User: What chemical problem does this site on UPF0102 protein D1F64_01240, from Hyphomicrobiales, pose for a 68-residue minibinder?

Target: MTADPKRRRAHLWGLKAEARAALWLRLKGYRILARRYRTPRGEIDLVARRGGTVAIVEVKARDTRDAALEAITPANRRRVVEAANLWLSRNPRYNAATLRFDALLIAPGQWPHHMPNAFDADC

Starting binder: QSRFDVIMDFLGKLVNALEEDEIDLPFDIEIFKKLYSFVNKNFSEASEILENGSKEDYKKFFERFKNQ

In silico complex, binder last:
């Protein structure tokens, strides 16, 4: 298989989508604490804070909002929760904050859609 | 790729570049509207920066916005 233009375009779309998601969170009053935070247990797309809440945000970028919504899965959630716990252990000044697990849906031609508590911690 | 999508992607990257260098942006809806309009007026330049630009290109673009 030669170089896959779809894979390259998907990677570039993901980078643009992350930036658009961060912009949307800033408009809602969040401060971005981390982007593409990598751990051995997984990667967090965005960590954002507003008041006493630290949002662990998964960015879902697809051709439609419905497809982005369908990309929210239990396996994805577990990986993000484990990475968030590691992030918190390395950032103990936020120990008193409420961790919230959110999704942010990005689709062409549509405003971003932020879903607080998209991932219930009790599963 | 719609004009809306290009401008939103550009703005996302612009704001990220400013935050990485700790450049203070008192970001609210009124500043967003003005910045969106400025990007729209300079669409060809913004599109080129989005495709091939560096962080410095975004910062120079923002300096022009501030000095208008």
């Amino acid at each position: 298989m030669t170089a896959d233009p779809k894979r390259r375009r998907a990677h570039l779309w993901g980078l643009k989508a992350e930036a658009r998601a961060a912009l949307w969170l800033r408009l809602k009053g969040y401060r971005i604490l981390a982007r593409r935070y990598r751990t051995p247990r997984g990667e967090i797309d965005l960590v954002a804070r507003r008041g006493g809440t630290v949002a662990i945000v998964e960015v879902k970028a697809r051709d439609t909002r419905d497809a982005a919504l369908e990309a929210i899965t239990p396996a994805n959630r577990r990986r993000v929760v484990e990475a968030a716990n590691l992030w918190l252990s390395r950032n103990p000044r936020y120990n008193a904050a409420t961790l919230r697990f959110d999704a942010l849906l990005i689709a062409p031609g549509q405003w971003p859609h932020h879903m607080p508590n998209a991932f219930d911690a009790d599963c | 790729q719609s004009r809306f999508d290009v401008i939103m992607d550009f703005l996302g990257k612009l704001v990220n570049a400013l935050e990485e260098d700790e450049i203070d942006l008192p970001f609210d809806i009124e500043i967003f509207k003005k910045l969106y309009s400025f990007v729209n007026k300079n669409f060809s330049e913004a599109s080129e920066i989005l495709e091939n630009g560096s962080k410095e290109d975004y910062k120079k673009f923002f300096e022009r916005f501030k000095n208008q």

Model: The binder must cover greasy side chains interspersed with positive charges. The target presents Leu23, Leu27 and Trp111 alongside Lys16, Arg20, Arg26 and Arg35, and burying a charge without a partner is costly. All structures and binding changes here are predictions, not measurements. Each variant is compared with the working design, the best so far.

User: What do E19F and F32H do?

Model: Binder Glu19 forms salt bridges with target Arg26 and Arg35, while binder Phe32 rests on target Leu27. Predicted affinity falls sharply, and no reliable pose emerges. Losing either the charge pairing or the greasy contact could be responsible.

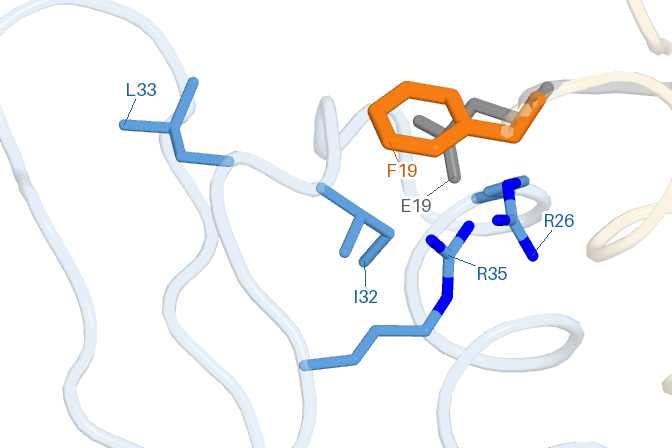
E19F near target Arg26 and Arg35, with the old side chain gray, the new orange and target residues blue. Dashes in these pictures mark polar contacts in a single prediction; some don't hold up in repeat predictions, and the text doesn't count them.

User: And D5E?

Model: Binder Asp5 pairs with target Arg20, touches Pro108 and hydrogen-bonds to the Gly109 backbone. Predicted affinity falls steeply, leaving the pose uncertain. Glutamate keeps the charge, so its extra carbon probably misplaces the carboxylate.

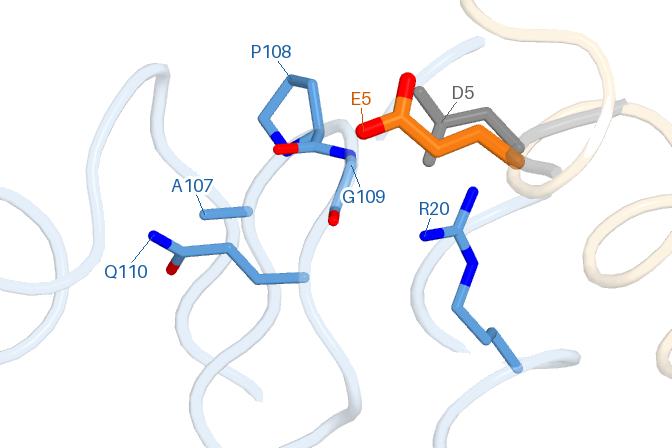
D5E near target Arg20, Pro108 and Gly109.

User: What about F27W?

Model: Phe27, in a binder loop, lies against target Leu23 and Leu27. Predicted affinity holds steady, and the mutation is not kept. Tryptophan retains only the Leu27 contact, so extra bulk apparently buys nothing.

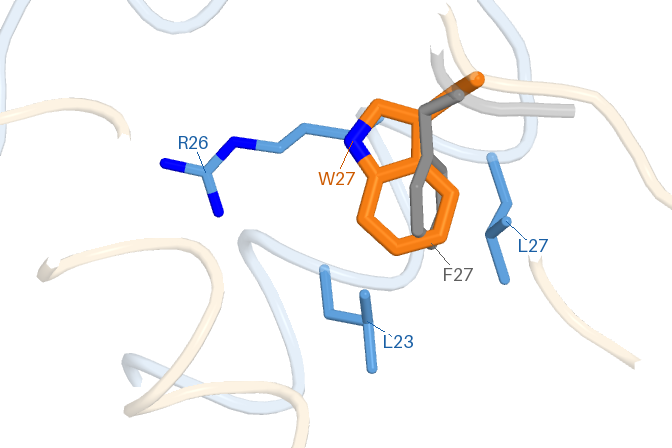
F27W with target Leu23, Arg26 and Leu27.

User: How does L50R fare?

Model: Leu50, in the binder's third helix, leans on target Lys16. Predicted affinity falls, with no dependable pose. Repulsion between arginine and lysine is a plausible cause.

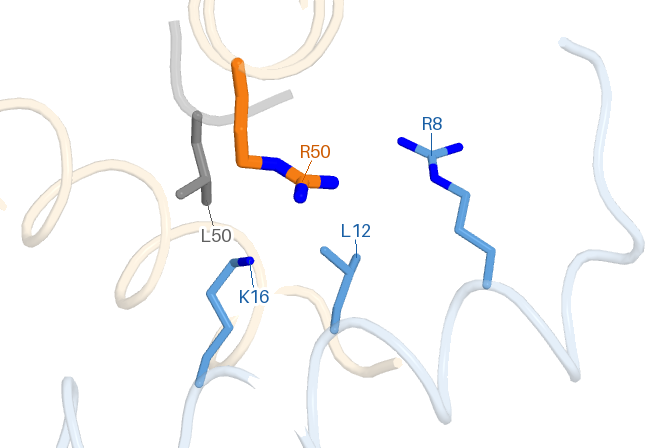
L50R near target Arg8, Leu12 and Lys16.

User: And N40D?

Model: Asn40, in the binder's second helix, has no lasting target contact. Predicted affinity rises sharply, making this the working design. Asp40 makes no steady contact either, but binder Asp9 gains a salt bridge to target Lys16, and binder Leu25 meets target Arg26 and Leu27. Binder Asn16 loses its hydrogen bond to target Arg26. Added negative charge may suit this positive site, though no direct contact explains the gain.

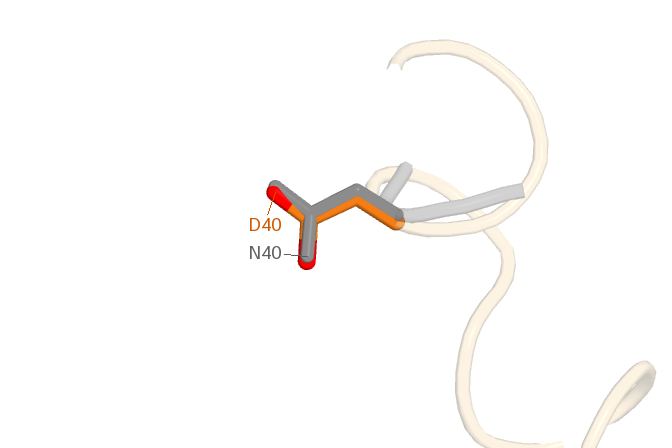
N40D, with no target residue near enough to draw.

User: What does D9P do?

Model: Binder Asp9 bridges target Lys16 and Arg20. There is a large fall in predicted affinity, and the pose is unresolved. Proline removes the charge and likely distorts the first helix.

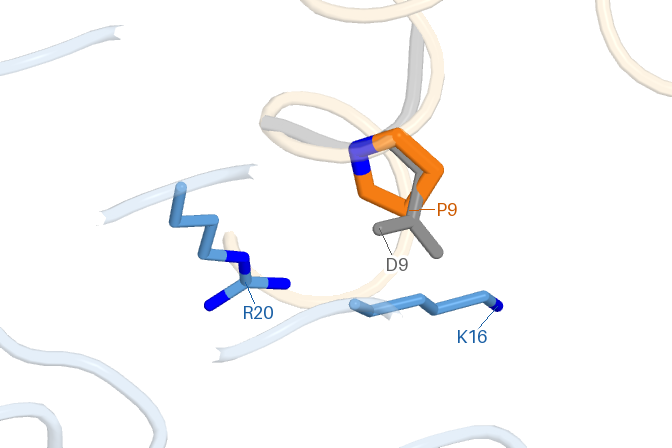
D9P near target Lys16 and Arg20.

User: What about N16Q with E19D?

Model: Binder Asn16 now lacks a steady contact, and binder Glu19 pairs only with target Arg26. Predicted affinity rises, and both mutations are kept. In a shifted pose, Gln16 lies against target Arg35, while Asp19 pairs with both arginines. Binder Met8, Leu11 and Val15 gain contacts with target Pro112, Leu23 and Arg26, respectively, though the Asp9 bridge to target Lys16 goes. The shorter acid may seat the helix better, but this variant cannot separate the mutations.

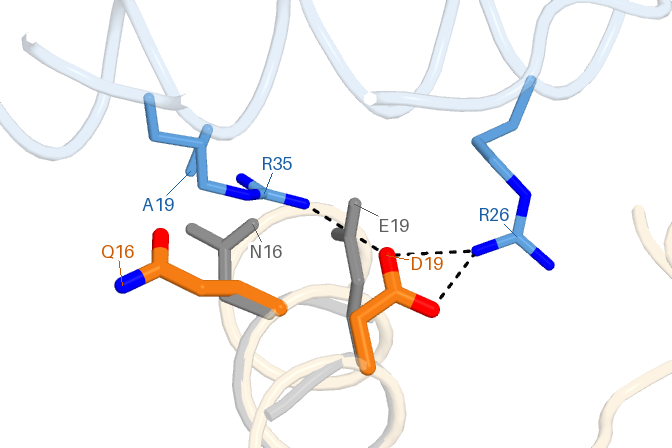
N16Q and E19D with target Ala19, Arg26 and Arg35.

User: And D19E?

Model: Binder Asp19 holds target Arg26 and Arg35. Predicted affinity falls a long way. The pose moves, glutamate pairs only with Arg26, and those Met8, Leu11 and Val15 contacts disappear. With Gln16 present, the acid's length seems to matter.

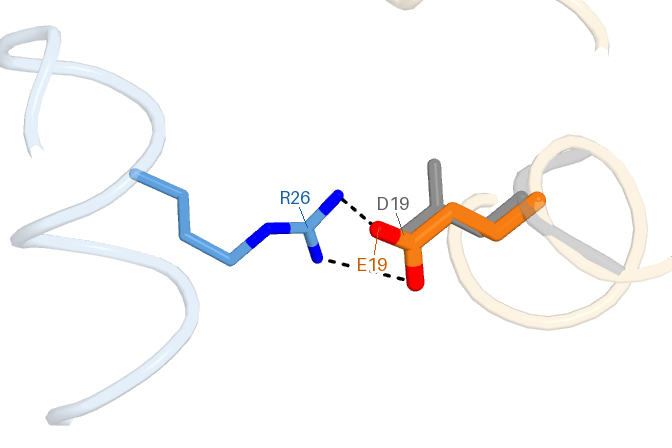
D19E with target Arg26.

User: How do F4L and Q16L fare?

Model: Binder Phe4 covers target Gly109, Gln110 and Trp111, and binder Gln16 touches target Arg35. The fall in predicted affinity is large. Leu4 reaches only Trp111. Leu16 adds target Ala19 and Ala22, but binder Asp19 loses its bridge to Arg35. Either mutation could be costly.

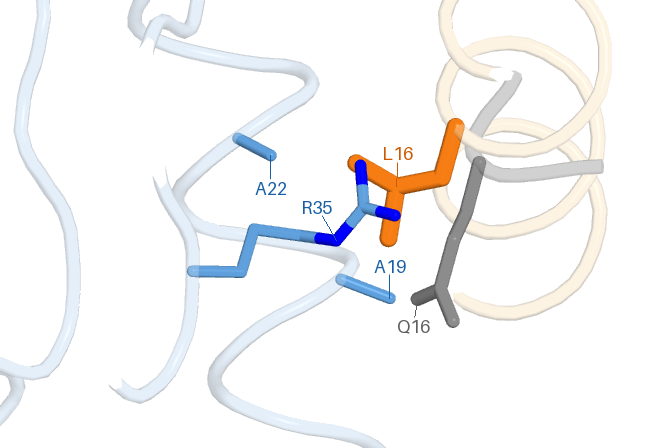
Q16L with target Ala19, Ala22 and Arg35.

User: What about L25F with F27W?

Model: Binder Leu25 makes a backbone hydrogen bond with target Arg26, and binder Phe27 contacts target Leu23, Arg26 and Leu27. Predicted affinity falls. Phe25 has no stable contact, and Trp27 only grazes Arg26. Two larger side chains may displace the loop.

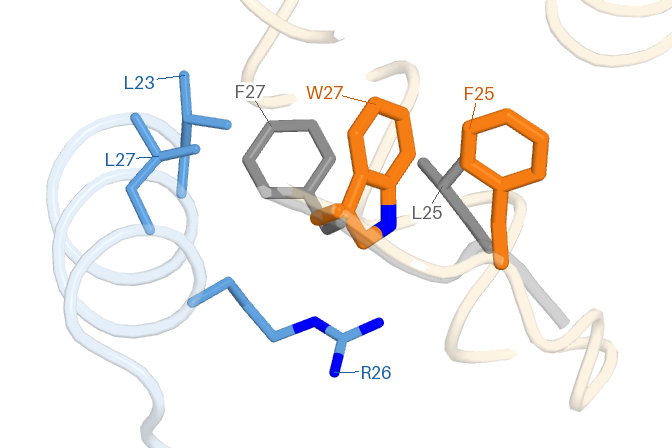
L25F and F27W with target Leu23, Arg26 and Leu27.

User: And L25Y with D28M?

Model: Binder Leu25 has that same hydrogen bond, while binder Asp28 brushes target Leu27. Predicted affinity falls heavily. Tyr25 loses the bond, Met28 still only brushes the target, and binder Leu11 and Phe27 leave target Leu23. A ring at 25 may again disturb the loop, though the lost negative charge could also matter.

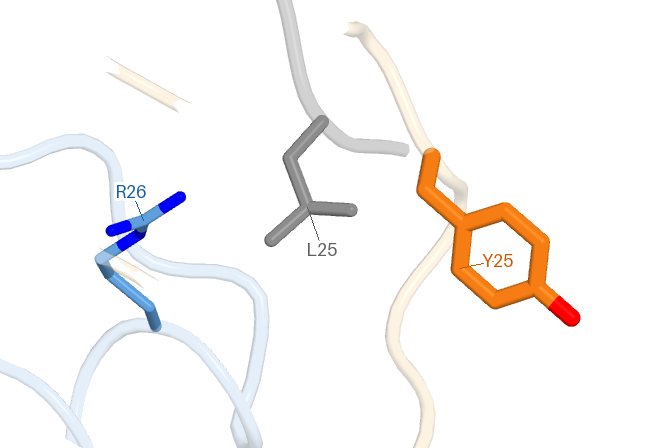
L25Y with target Arg26.

User: What do G12R and A17F do?

Model: Binder Gly12 skims target Ala19, Arg20 and Leu23, while binder Ala17 has no steady contact. Predicted affinity falls sharply, without a trustworthy pose. Arginine plausibly crowds the interface and repels Arg20, but Phe17 may contribute.

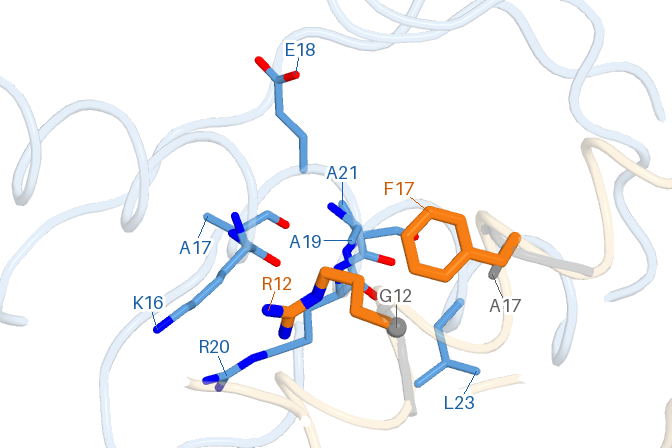
G12R and A17F near target Ala19, Arg20 and Leu23.

User: And Q16M with F32Y?

Model: Binder Gln16 rests on target Arg35, and binder Phe32 on target Leu27 and Trp111. Again predicted affinity falls steeply. Tyr32 keeps both partners, and Met16 adds target Glu18, Ala19 and Ala22, although binder Val15 leaves target Leu23. These contacts offer no clear explanation.

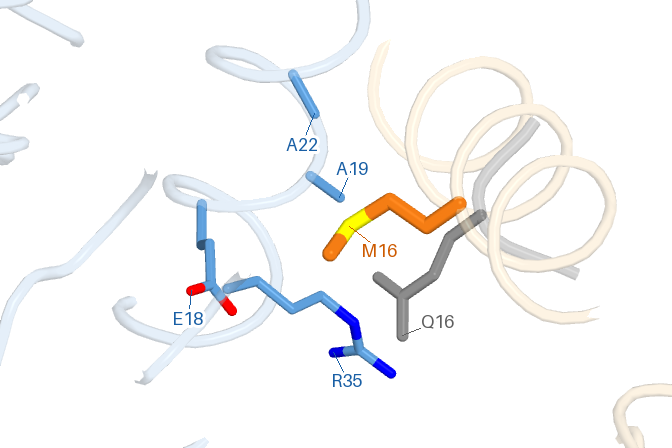
Q16M with target Glu18, Ala19, Ala22 and Arg35.

User: How about D5Q with F32V?

Model: Binder Asp5 links target Arg20 and Gly109, while binder Phe32 spans target Leu27 and Trp111. Predicted affinity falls far, and no convincing pose remains. Glutamine is longer and uncharged, and valine offers less surface, so both may hurt.

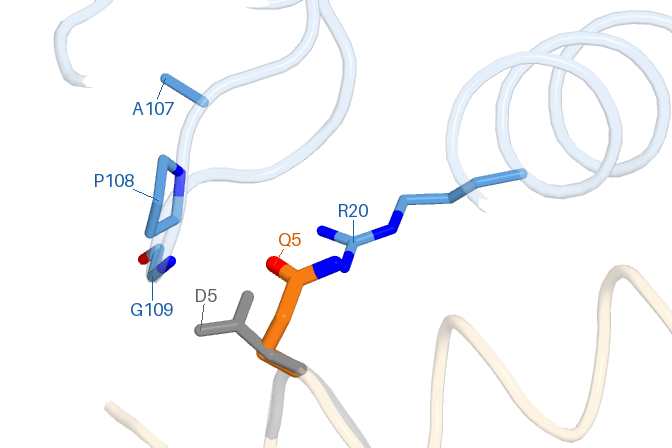
D5Q near target Arg20, Pro108 and Gly109.

User: What does F4Y do?

Model: Binder Phe4 lies across target Gly109, Gln110 and Trp111. Predicted affinity is essentially unchanged, so Phe4 stays. Tyrosine preserves those contacts and hydrogen-bonds to the Gln110 and Trp111 backbone, while binder Met8 loses target Pro112. The new bonds may merely replace bonds to water.

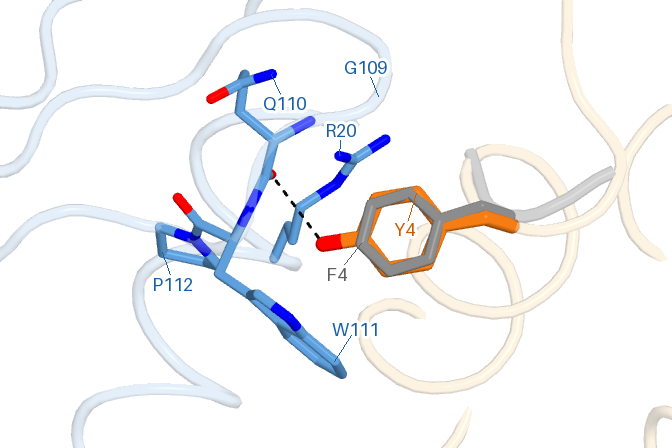
F4Y with target Gly109, Gln110 and Trp111.

User: And Q16T?

Model: Binder Gln16 sits against target Arg35. This time predicted affinity falls. Threonine keeps that contact and adds a hydrogen bond, so contacts alone don't explain the loss. Its branched side chain may suit the helix less well.

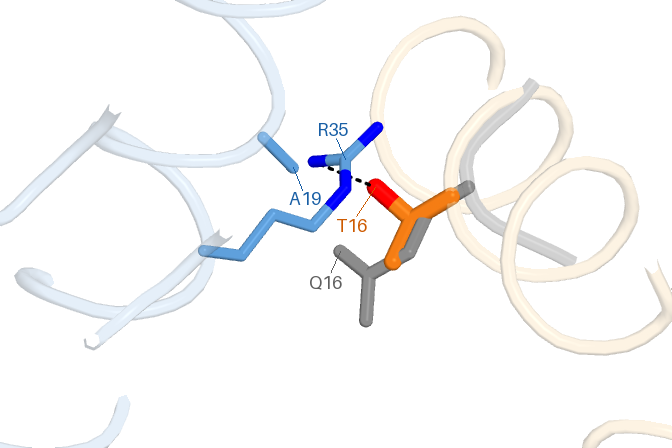
Q16T with target Ala19 and Arg35.

User: What about F27L with K59L?

Model: Binder Phe27 touches target Leu23, Arg26 and Leu27, while Lys59, in the binder's fourth helix, has no lasting contact. Predicted affinity rises, and both mutations are kept. The leucine at 27 retains target Arg26 and Leu27, Leu59 makes no steady contact, and binder Glu51 gains a salt bridge to target Lys16. A better loop fit or reduced positive charge could be responsible.

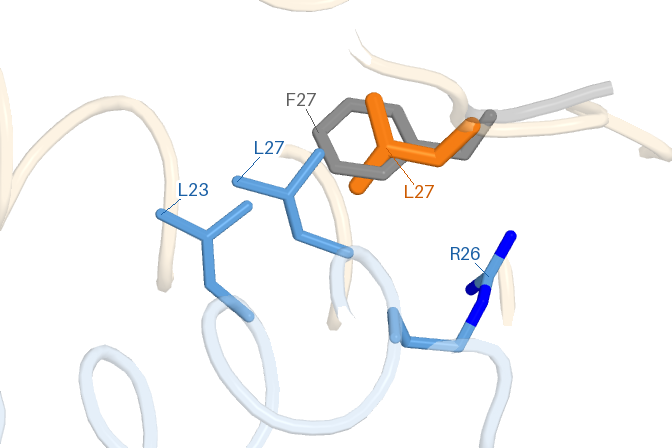
F27L with target Leu23, Arg26 and Leu27.

User: Which design comes out best, and what does this target want?

Model: The best carries N16Q, E19D, F27L, N40D and K59L, with a confidently modelled interface and predicted affinity far above the start.

Final binder: QSRFDVIMDFLGKLVQALDEDEIDLPLDIEIFKKLYSFVDKNFSEASEILENGSKEDYLKFFERFKNQ

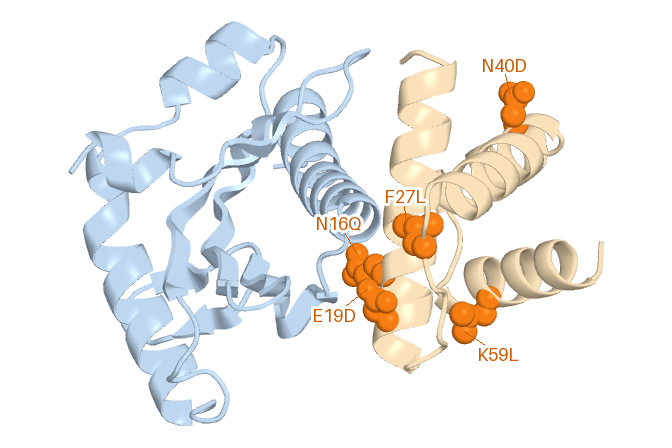
The final complex, with the target pale blue, the binder pale orange and changed side chains as orange spheres.

The predictions favor a first helix with precisely placed acids: Asp5 and Asp9 for target Arg20, and Asp19 for target Arg26 and Arg35. Glutamate is a poor substitute at 5 or 19. Binder position 4 suits an aromatic ring against the target loop around Trp111, and position 16 does best with glutamine among the variants tried.

Nonpolar contacts complete the modelled interface: binder Met8 and Phe32 on target Trp111, binder Leu11 and Val15 on target Leu23, and binder Leu27 on target Leu27. Binder Leu50 and Glu51 meet target Lys16, and a more negative binder overall appears helpful.

The predictions argue against proline at binder position 9 and arginine at 50. Bulk at 12 and rings at 25 also look unfavorable, though both appear only in paired mutations. Extra contacts or hydrogen bonds alone do not ensure higher predicted affinity.